Designing an antibody Fv against the Adenylyl/Guanylyl and SMODS C-terminal sensor domain-containing protein of Robertmurraya siralis

Target sequence (residues unprefixed): MDVRYELYNQTKSTKLTYRTNRKNERLSPKRCSLLFEAVHNVPAPYEIVWKVNNKSDEEQDINDLGHSTKYQYYEGSFHWEGTVYKGIHSMTVRIVKNRNVVAKKEVLVTII

Starting Fv (heavy chain H:, light chain L:, each numbered sequentially): VH: QVQLQQWGAGLLKPSETLSLTCGVYGESVFPSLWSWVRQPPGKRLEWIGEIFFPRSLKYHPSLKSRVTISLDMSKNQFSLNLTSVTAADTAVYFCARVEQKNGNRLDPWGQGTLVTVSS VL: DIQMTQSPSFVSASVGDRVTITCRASQGILKSLAWYQQKPGKAPKLVIYAASNLHSGVPSRFSGSGSGTEFTLTISSLQPEDFATYYCQHGYGPRSFGQGTKLEIK

Folding the sequences together gives this model.
Amino acid sequence: MDVRYELYNQTKSTKLTYRTNRKNERLSPKRCSLLFEAVHNVPAPYEIVWKVNNKSDEEQDINDLGHSTKYQYYEGSFHWEGTVYKGIHSMTVRIVKNRNVVAKKEVLVTII
Amino acid sequence: QVQLQQWGAGLLKPSETLSLTCGVYGESVFPSLWSWVRQPPGKRLEWIGEIFFPRSLKYHPSLKSRVTISLDMSKNQFSLNLTSVTAADTAVYFCARVEQKNGNRLDPWGQGTLVTVSS
Amino acid sequence: DIQMTQSPSFVSASVGDRVTITCRASQGILKSLAWYQQKPGKAPKLVIYAASNLHSGVPSRFSGSGSGTEFTLTISSLQPEDFATYYCQHGYGPRSFGQGTKLEIK
């Protein structure tokens, strides 16, 4: 499984160009939207779980450390997240069949 | 509250192209998932296809060679083109929004457009 | 492709009756199933999604159950406005609908 993402403005209407750091890692500004895509060939039925772990440089509620979104259809291979907190965050994607994880990928997102 | 309204020509001759448009009100067409469904007289509903702009177009395998679904962000509309129509394409055509979070479902639906292909 | 089969195709019932409609999938679909109500000349309306979740604004006399391949829609006490055709639909691609169950007044 591969996981890709693109940067959009906050209203999701305009695709934006990434900035990169000296390590060629993408930098995402706050108040934007990210569109994630999971590229896979897992036959139905399955569920896709998108899990965000927020690691912010800003103070935040301890209960705002992450969240999960579950899709019960392969079109759930696209997922939106807002860029809210500065820091390095992770997006973990799992495909589940028969209560077993059959594909998993983690991508890191730097928000500035 | 999202509302869908659809329009297009309802009477076609064989070999013509069916063209329908669905206007979306109360929500942006981007970045949601949008579908076309048809119902031949007295028969079951038949899913035609769906679009998640710009990344995904899915069509029913039996219609894939003749169908095009497209989206116009500036007009907040999406459309259906079905080429080379025959009498078998006579149906009421519906547009619908596809919701996937917490279970896949079609809601809301457009009002429907009867398309008749003359013999 | 996943085939959906509904039973019965036709129900004749009276106001106040309890009605159960069944939908079978040709292969497992987990709980990825929705129920729709359609009246003549109208678009379908969502009743149940994810096999058992009641859509907003739908009366509580409607309920759904099932997972895997076998699903039911139950109306606990029929009202005059419930006489319609009911369709199930699975949420995997390519999507498909059952052939419908027409619920008529006795």

All structures and binding effects here are computed, and none has been measured.

What does H:Leu33→Lys/H:Lys101→Phe do to the starting design, the first baseline?

Prediction: Binding is greatly impaired. In the baseline, H:Leu33 in CDR-H1 has no stable target contact, while H:Lys101 in CDR-H3 lies against Tyr71. Phenylalanine could in principle stack on that ring, but the variant cannot be placed reliably, so the cause is unclear.

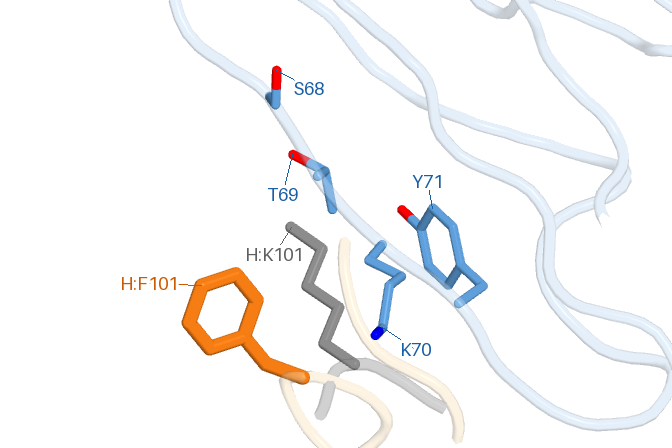
H:Lys101→Phe near Lys70 and Tyr71, with the old side chain gray, the new one orange and target residues blue. These views use one predicted model apiece and draw its polar contacts as dashes; only those that persist from model to model count as bonds in the text.

How does H:Glu50→Phe/H:Asn102→Gln fare?

Prediction: This pair impairs binding. H:Glu50 in CDR-H2 has no lasting contact, and H:Asn102 only grazes Lys70. The edits trade an acid for a ring and lengthen an amide, but no dependable structure emerges to explain the loss.

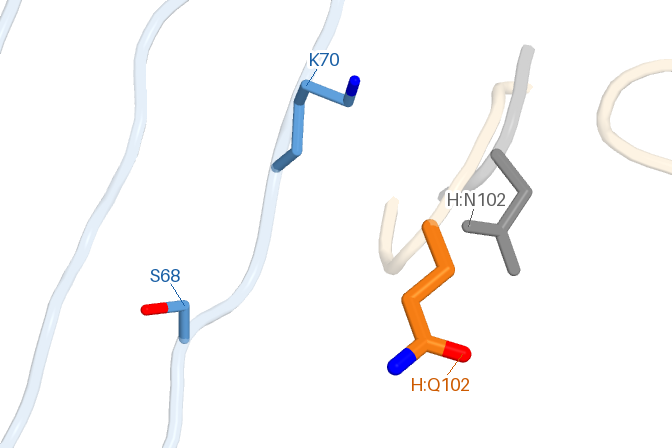
H:Asn102→Gln beside Ser68 and Lys70.

What follows from H:Glu50→Arg/H:Arg55→Tyr/L:Ile29→Met/L:Tyr92→Ile?

Prediction: Binding suffers severely, and the pose is uncertain. In the baseline, H:Arg55 forms a salt bridge with Glu37. L:Tyr92 in CDR-L3 rests on Ala44, Pro45 and Tyr73 and hydrogen-bonds to the Tyr46 backbone, while L:Ile29 just brushes Pro45. Removing the positive charge or the aromatic ring could be costly, though neither is tested alone.

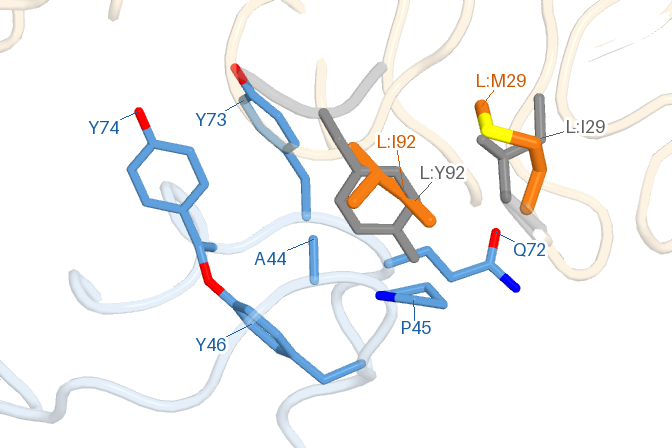
L:Tyr92→Ile/L:Ile29→Met near Pro45 and Tyr73, with the variant overlaid on the baseline pose.

What is the effect of H:Gln100→Val/H:Lys101→Trp?

Prediction: The edits impair binding. H:Gln100 lightly touches Tyr71, Glu75 and Gly76, and H:Lys101 leans on Tyr71. The new arrangement is unresolved, but both variants with a ring at H:101 do poorly, so this stretch of CDR-H3 may prefer flexible, polar residues.

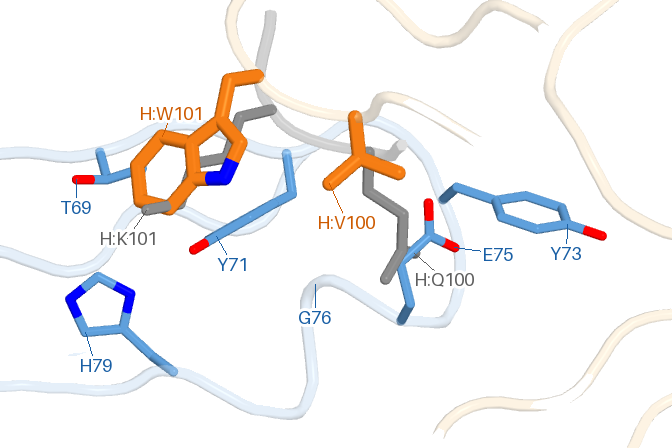
H:Gln100→Val/H:Lys101→Trp near Tyr71, Tyr73 and Glu75.

What happens with L:Tyr92→Trp/L:Gly93→Phe?

Prediction: Binding improves, and this variant becomes the baseline. L:Trp92 gives up the tyrosine's hydrogen bond but keeps its packing and extends it to Tyr46, Gln72 and Tyr74. L:Phe93 also meets Tyr74, where glycine had no steady contact. Broad rings probably suit this tyrosine-rich surface by burying more of it. Elsewhere, H:Glu50 gains a hydrogen bond to Tyr74 and H:Pro54 settles on Tyr8 and Leu35, while H:Lys101 leaves Tyr71.

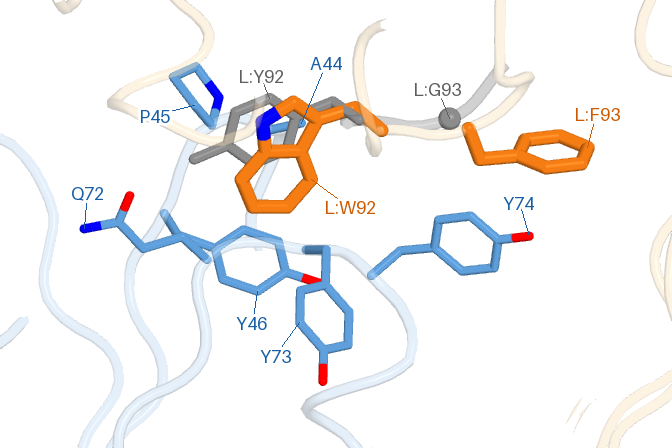
L:Tyr92→Trp/L:Gly93→Phe with Ala44, Pro45, Tyr46, Gln72, Tyr73 and Tyr74.

How does the design respond to H:Glu99→Asp/L:Ile29→Leu?

Prediction: These edits improve binding and are carried forward. H:99 in CDR-H3 has no steady contact with either acid, L:29 in CDR-L1 still only skims Pro45, and H:Gln100 stops packing on Tyr73. The contacts do not explain the gain, which may reflect subtle changes in loop shape.

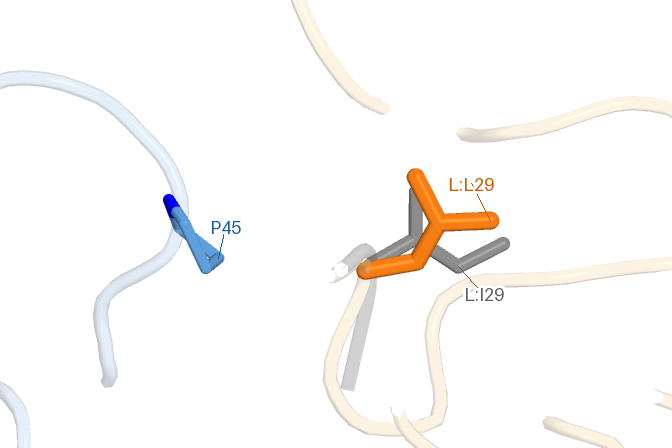
L:Ile29→Leu beside Pro45.

What comes of H:Pro31→Val/L:Gln27→Phe/L:Ser32→His/L:Arg95→Trp?

Prediction: Binding is heavily impaired, with no trustworthy pose. All the replaced residues engage the target. H:Pro31 sits against Lys12 and Trp80, L:Arg95 lies on Tyr74, and L:Gln27 and L:Ser32 hydrogen-bond to the backbones of Ala44 and Gln72, respectively. Bulky rings may fit these polar sites badly.

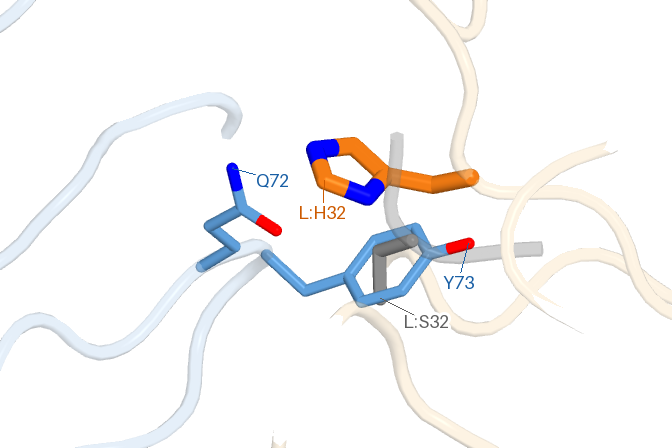
L:Ser32→His near Gln72 and Tyr73.

What about H:Pro54→Ser/H:Asp99→Pro/L:Ser32→Asn/L:Trp92→Tyr?

Prediction: The combination impairs binding. L:Tyr92 covers only Ala44 and Pro45, and L:Asn32 loses the serine's bond to Gln72. H:Ser54 lacks the proline's packing on Tyr8 and Leu35, while H:99 remains out of contact. Although H:Phe53 now reaches Tyr8, thinner packing in both chains probably contributes to the loss.

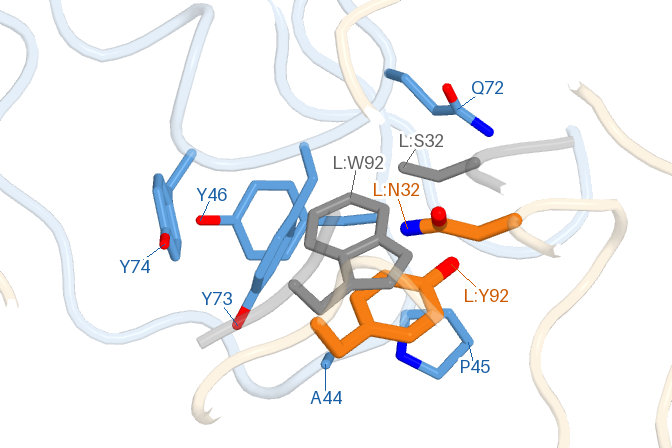
L:Trp92→Tyr/L:Ser32→Asn near Ala44, Pro45, Gln72 and Tyr73.

How does H:Ser56→His/L:Leu30→Met/L:Ser32→His/L:Gly91→Ile compare with the baseline?

Prediction: It impairs binding sharply, and its placement is unreliable. In the baseline, H:Ser56 touches Phe78 and L:Leu30 nestles against Pro45, Tyr46 and Gln72. L:Ser32 and L:Gly91 hydrogen-bond to the main chain of Gln72 and Tyr74, respectively. Such bonds need a close approach, which larger side chains may obstruct.

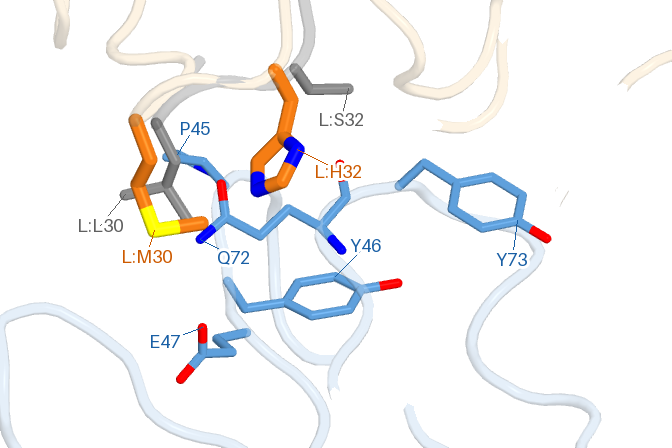
L:Leu30→Met/L:Ser32→His near Pro45, Tyr46 and Gln72, with the variant overlaid on the baseline pose.

What does H:Gly103→Arg/L:Ser32→Gly do?

Prediction: Binding is impaired. H:Arg103 packs against Tyr73, which glycine only grazed, and bonds to the Glu75 backbone. However, L:Gly32 has no hydroxyl to offer Gln72. The bonds from L:Gln27 to Ala44 and H:Gln100 to Tyr73 also disappear, as does L:Leu30's packing on Gln72. These losses seem to outweigh the additions.

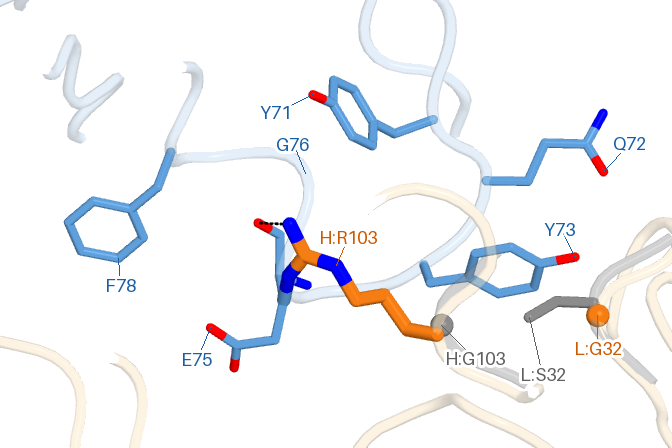
H:Gly103→Arg/L:Ser32→Gly near Gln72, Tyr73 and Glu75.

What results from H:Pro31→Arg/H:Pro54→Ser/L:Trp92→Tyr/L:Phe93→Gly?

Prediction: The variant greatly impairs binding, and its pose shifts. Neither proline replacement holds a target contact, L:Tyr92 covers less than tryptophan did, and L:Gly93 leaves Tyr74. H:Phe52 also parts from Leu35. Packing probably weakens on the target's strands and its tyrosine-rich patch at once.

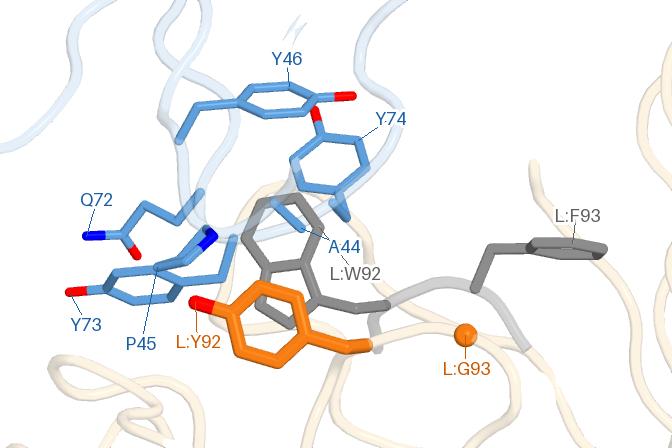
L:Trp92→Tyr/L:Phe93→Gly near Pro45, Tyr46, Tyr73 and Tyr74.

How does H:Pro31→Gln/L:Gly91→Gln turn out?

Prediction: These edits impair binding. H:Gln31 loses the proline's hold on Lys12 and Trp80. L:Gln91 brushes Tyr73, Tyr74 and Glu75 but lacks the glycine's backbone bond to Tyr74. H:Asn104 picks up Tyr73 and Glu75, apparently without compensating. Compact residues seem to fit both edited sites better.

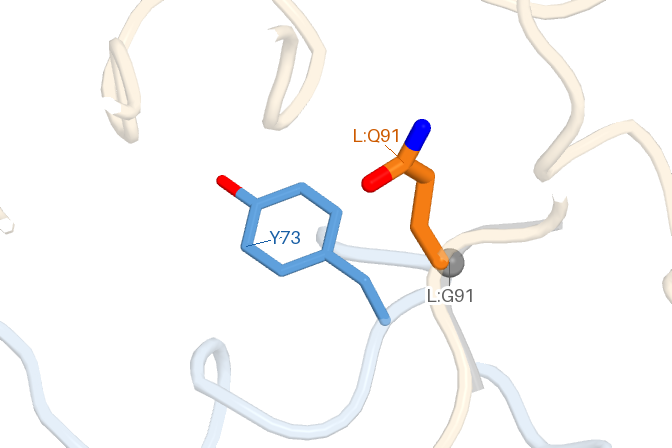
L:Gly91→Gln beside Tyr73.

What is the outcome of H:Phe30→Asp/H:Phe53→Leu/H:Ser56→Asn/L:Phe93→Trp?

Prediction: Binding improves, giving a new baseline. H:Leu53 in CDR-H2 packs on Tyr8 and Leu35, where phenylalanine had no stable contact. H:Asn56 stays on Phe78 and L:Trp93 on Tyr74. H:Asp30 only grazes Lys12, so the former packing on Lys12 and Ser13 appears dispensable.

Nearby, H:Gln100 trades its bond to Tyr73 for one to the Glu75 backbone and packs on Phe78. The H:Asn104 backbone bonds to Glu75, and H:Glu50 no longer sits close to that like charge. Any of these changes may contribute.

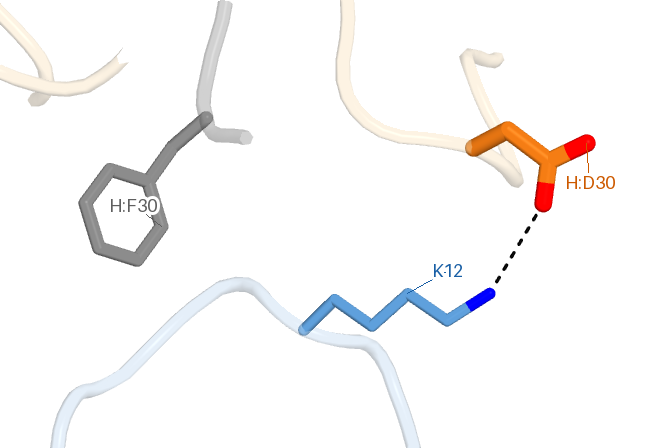
H:Phe30→Asp beside Lys12, with the earlier binder overlaid on the variant's pose.

What happens with H:Asp30→Glu/H:Val98→Ala/H:Asn104→Asp/L:Arg95→Tyr?

Prediction: Binding is strongly impaired. H:Asn104 packed on Tyr73 and bonded to Glu75, whereas H:Asp104 brings a negative charge close to that glutamate. L:Tyr95 stays on Tyr74 but replaces the arginine's salt bridge to Glu75 with a hydrogen bond. H:Glu30 and H:Ala98 lose faint contacts, and hydrogen bonds from H:Glu50 and H:Gln100 vanish. The less favorable charge around Glu75 is a likely cause.

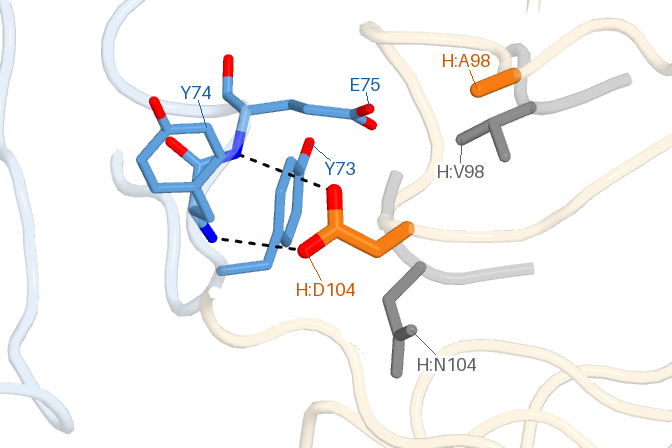
H:Asn104→Asp/H:Val98→Ala near Tyr73, Tyr74 and Glu75.

What effect does H:Leu53→Phe/H:Lys58→Pro have?

Prediction: The pair impairs binding. H:Phe53 rests on Ser13 instead of Tyr8 and Leu35, and H:Pro58 loses the lysine's contact with Tyr74. H:Asn56 and H:Gln100 stop packing on Phe78. The added contacts, including a salt bridge from H:Arg55 to Glu37, apparently cannot make up for a rearranged CDR-H2.

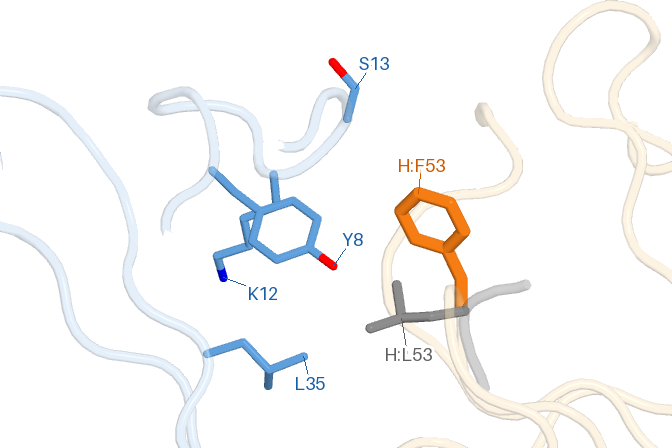
H:Leu53→Phe with Tyr8, Lys12, Ser13 and Leu35.

The best design overall carries H:Phe30→Asp/H:Phe53→Leu/H:Ser56→Asn/H:Glu99→Asp/L:Ile29→Leu/L:Tyr92→Trp/L:Gly93→Trp. It is predicted to bind far better than the start, with moderate confidence in the modelled interface.

Final sequence: VH: QVQLQQWGAGLLKPSETLSLTCGVYGESVDPSLWSWVRQPPGKRLEWIGEIFLPRNLKYHPSLKSRVTISLDMSKNQFSLNLTSVTAADTAVYFCARVDQKNGNRLDPWGQGTLVTVSS VL: DIQMTQSPSFVSASVGDRVTITCRASQGLLKSLAWYQQKPGKAPKLVIYAASNLHSGVPSRFSGSGSGTEFTLTISSLQPEDFATYYCQHGWWPRSFGQGTKLEIK

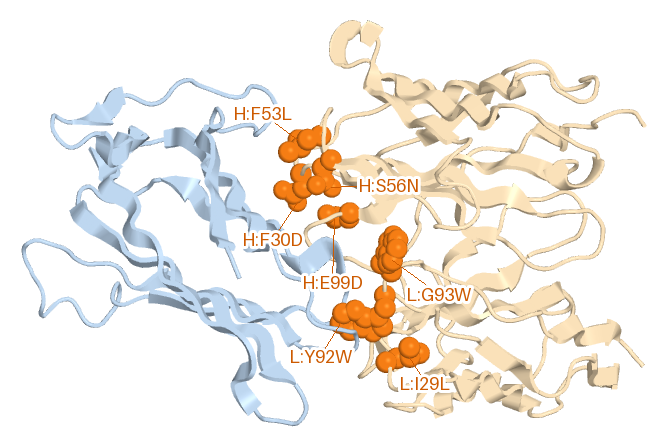
The final complex, with the target pale blue, the binder pale orange and side chains that differ from the start as orange spheres.

For this target, the predictions favor large aromatics in CDR-L3, with tryptophan at L:92 spanning Ala44 to Tyr46 and Gln72 to Tyr74, and another at L:93 against Tyr74. On the strands, they favor nonpolar packing: H:Pro31 on Trp80, H:Phe52 on Leu35 and Phe78, and H:Leu53 on Tyr8 and Leu35.

Around these, they favor close hydrogen bonds to the target backbone from L:Gln27, L:Ser32, L:Gly91 and H:Gln100, along with H:Glu50 bonded to Tyr74. Glu75 appears best served by positive L:Arg95 and neutral H:Asn104.

Because edits always come in groups, each preference is an inference. The predictions argue against an acid at H:104, bulk at L:91, rings at H:101, and replacing H:Pro31 or L:Ser32, as well as new contacts that come at the expense of this network.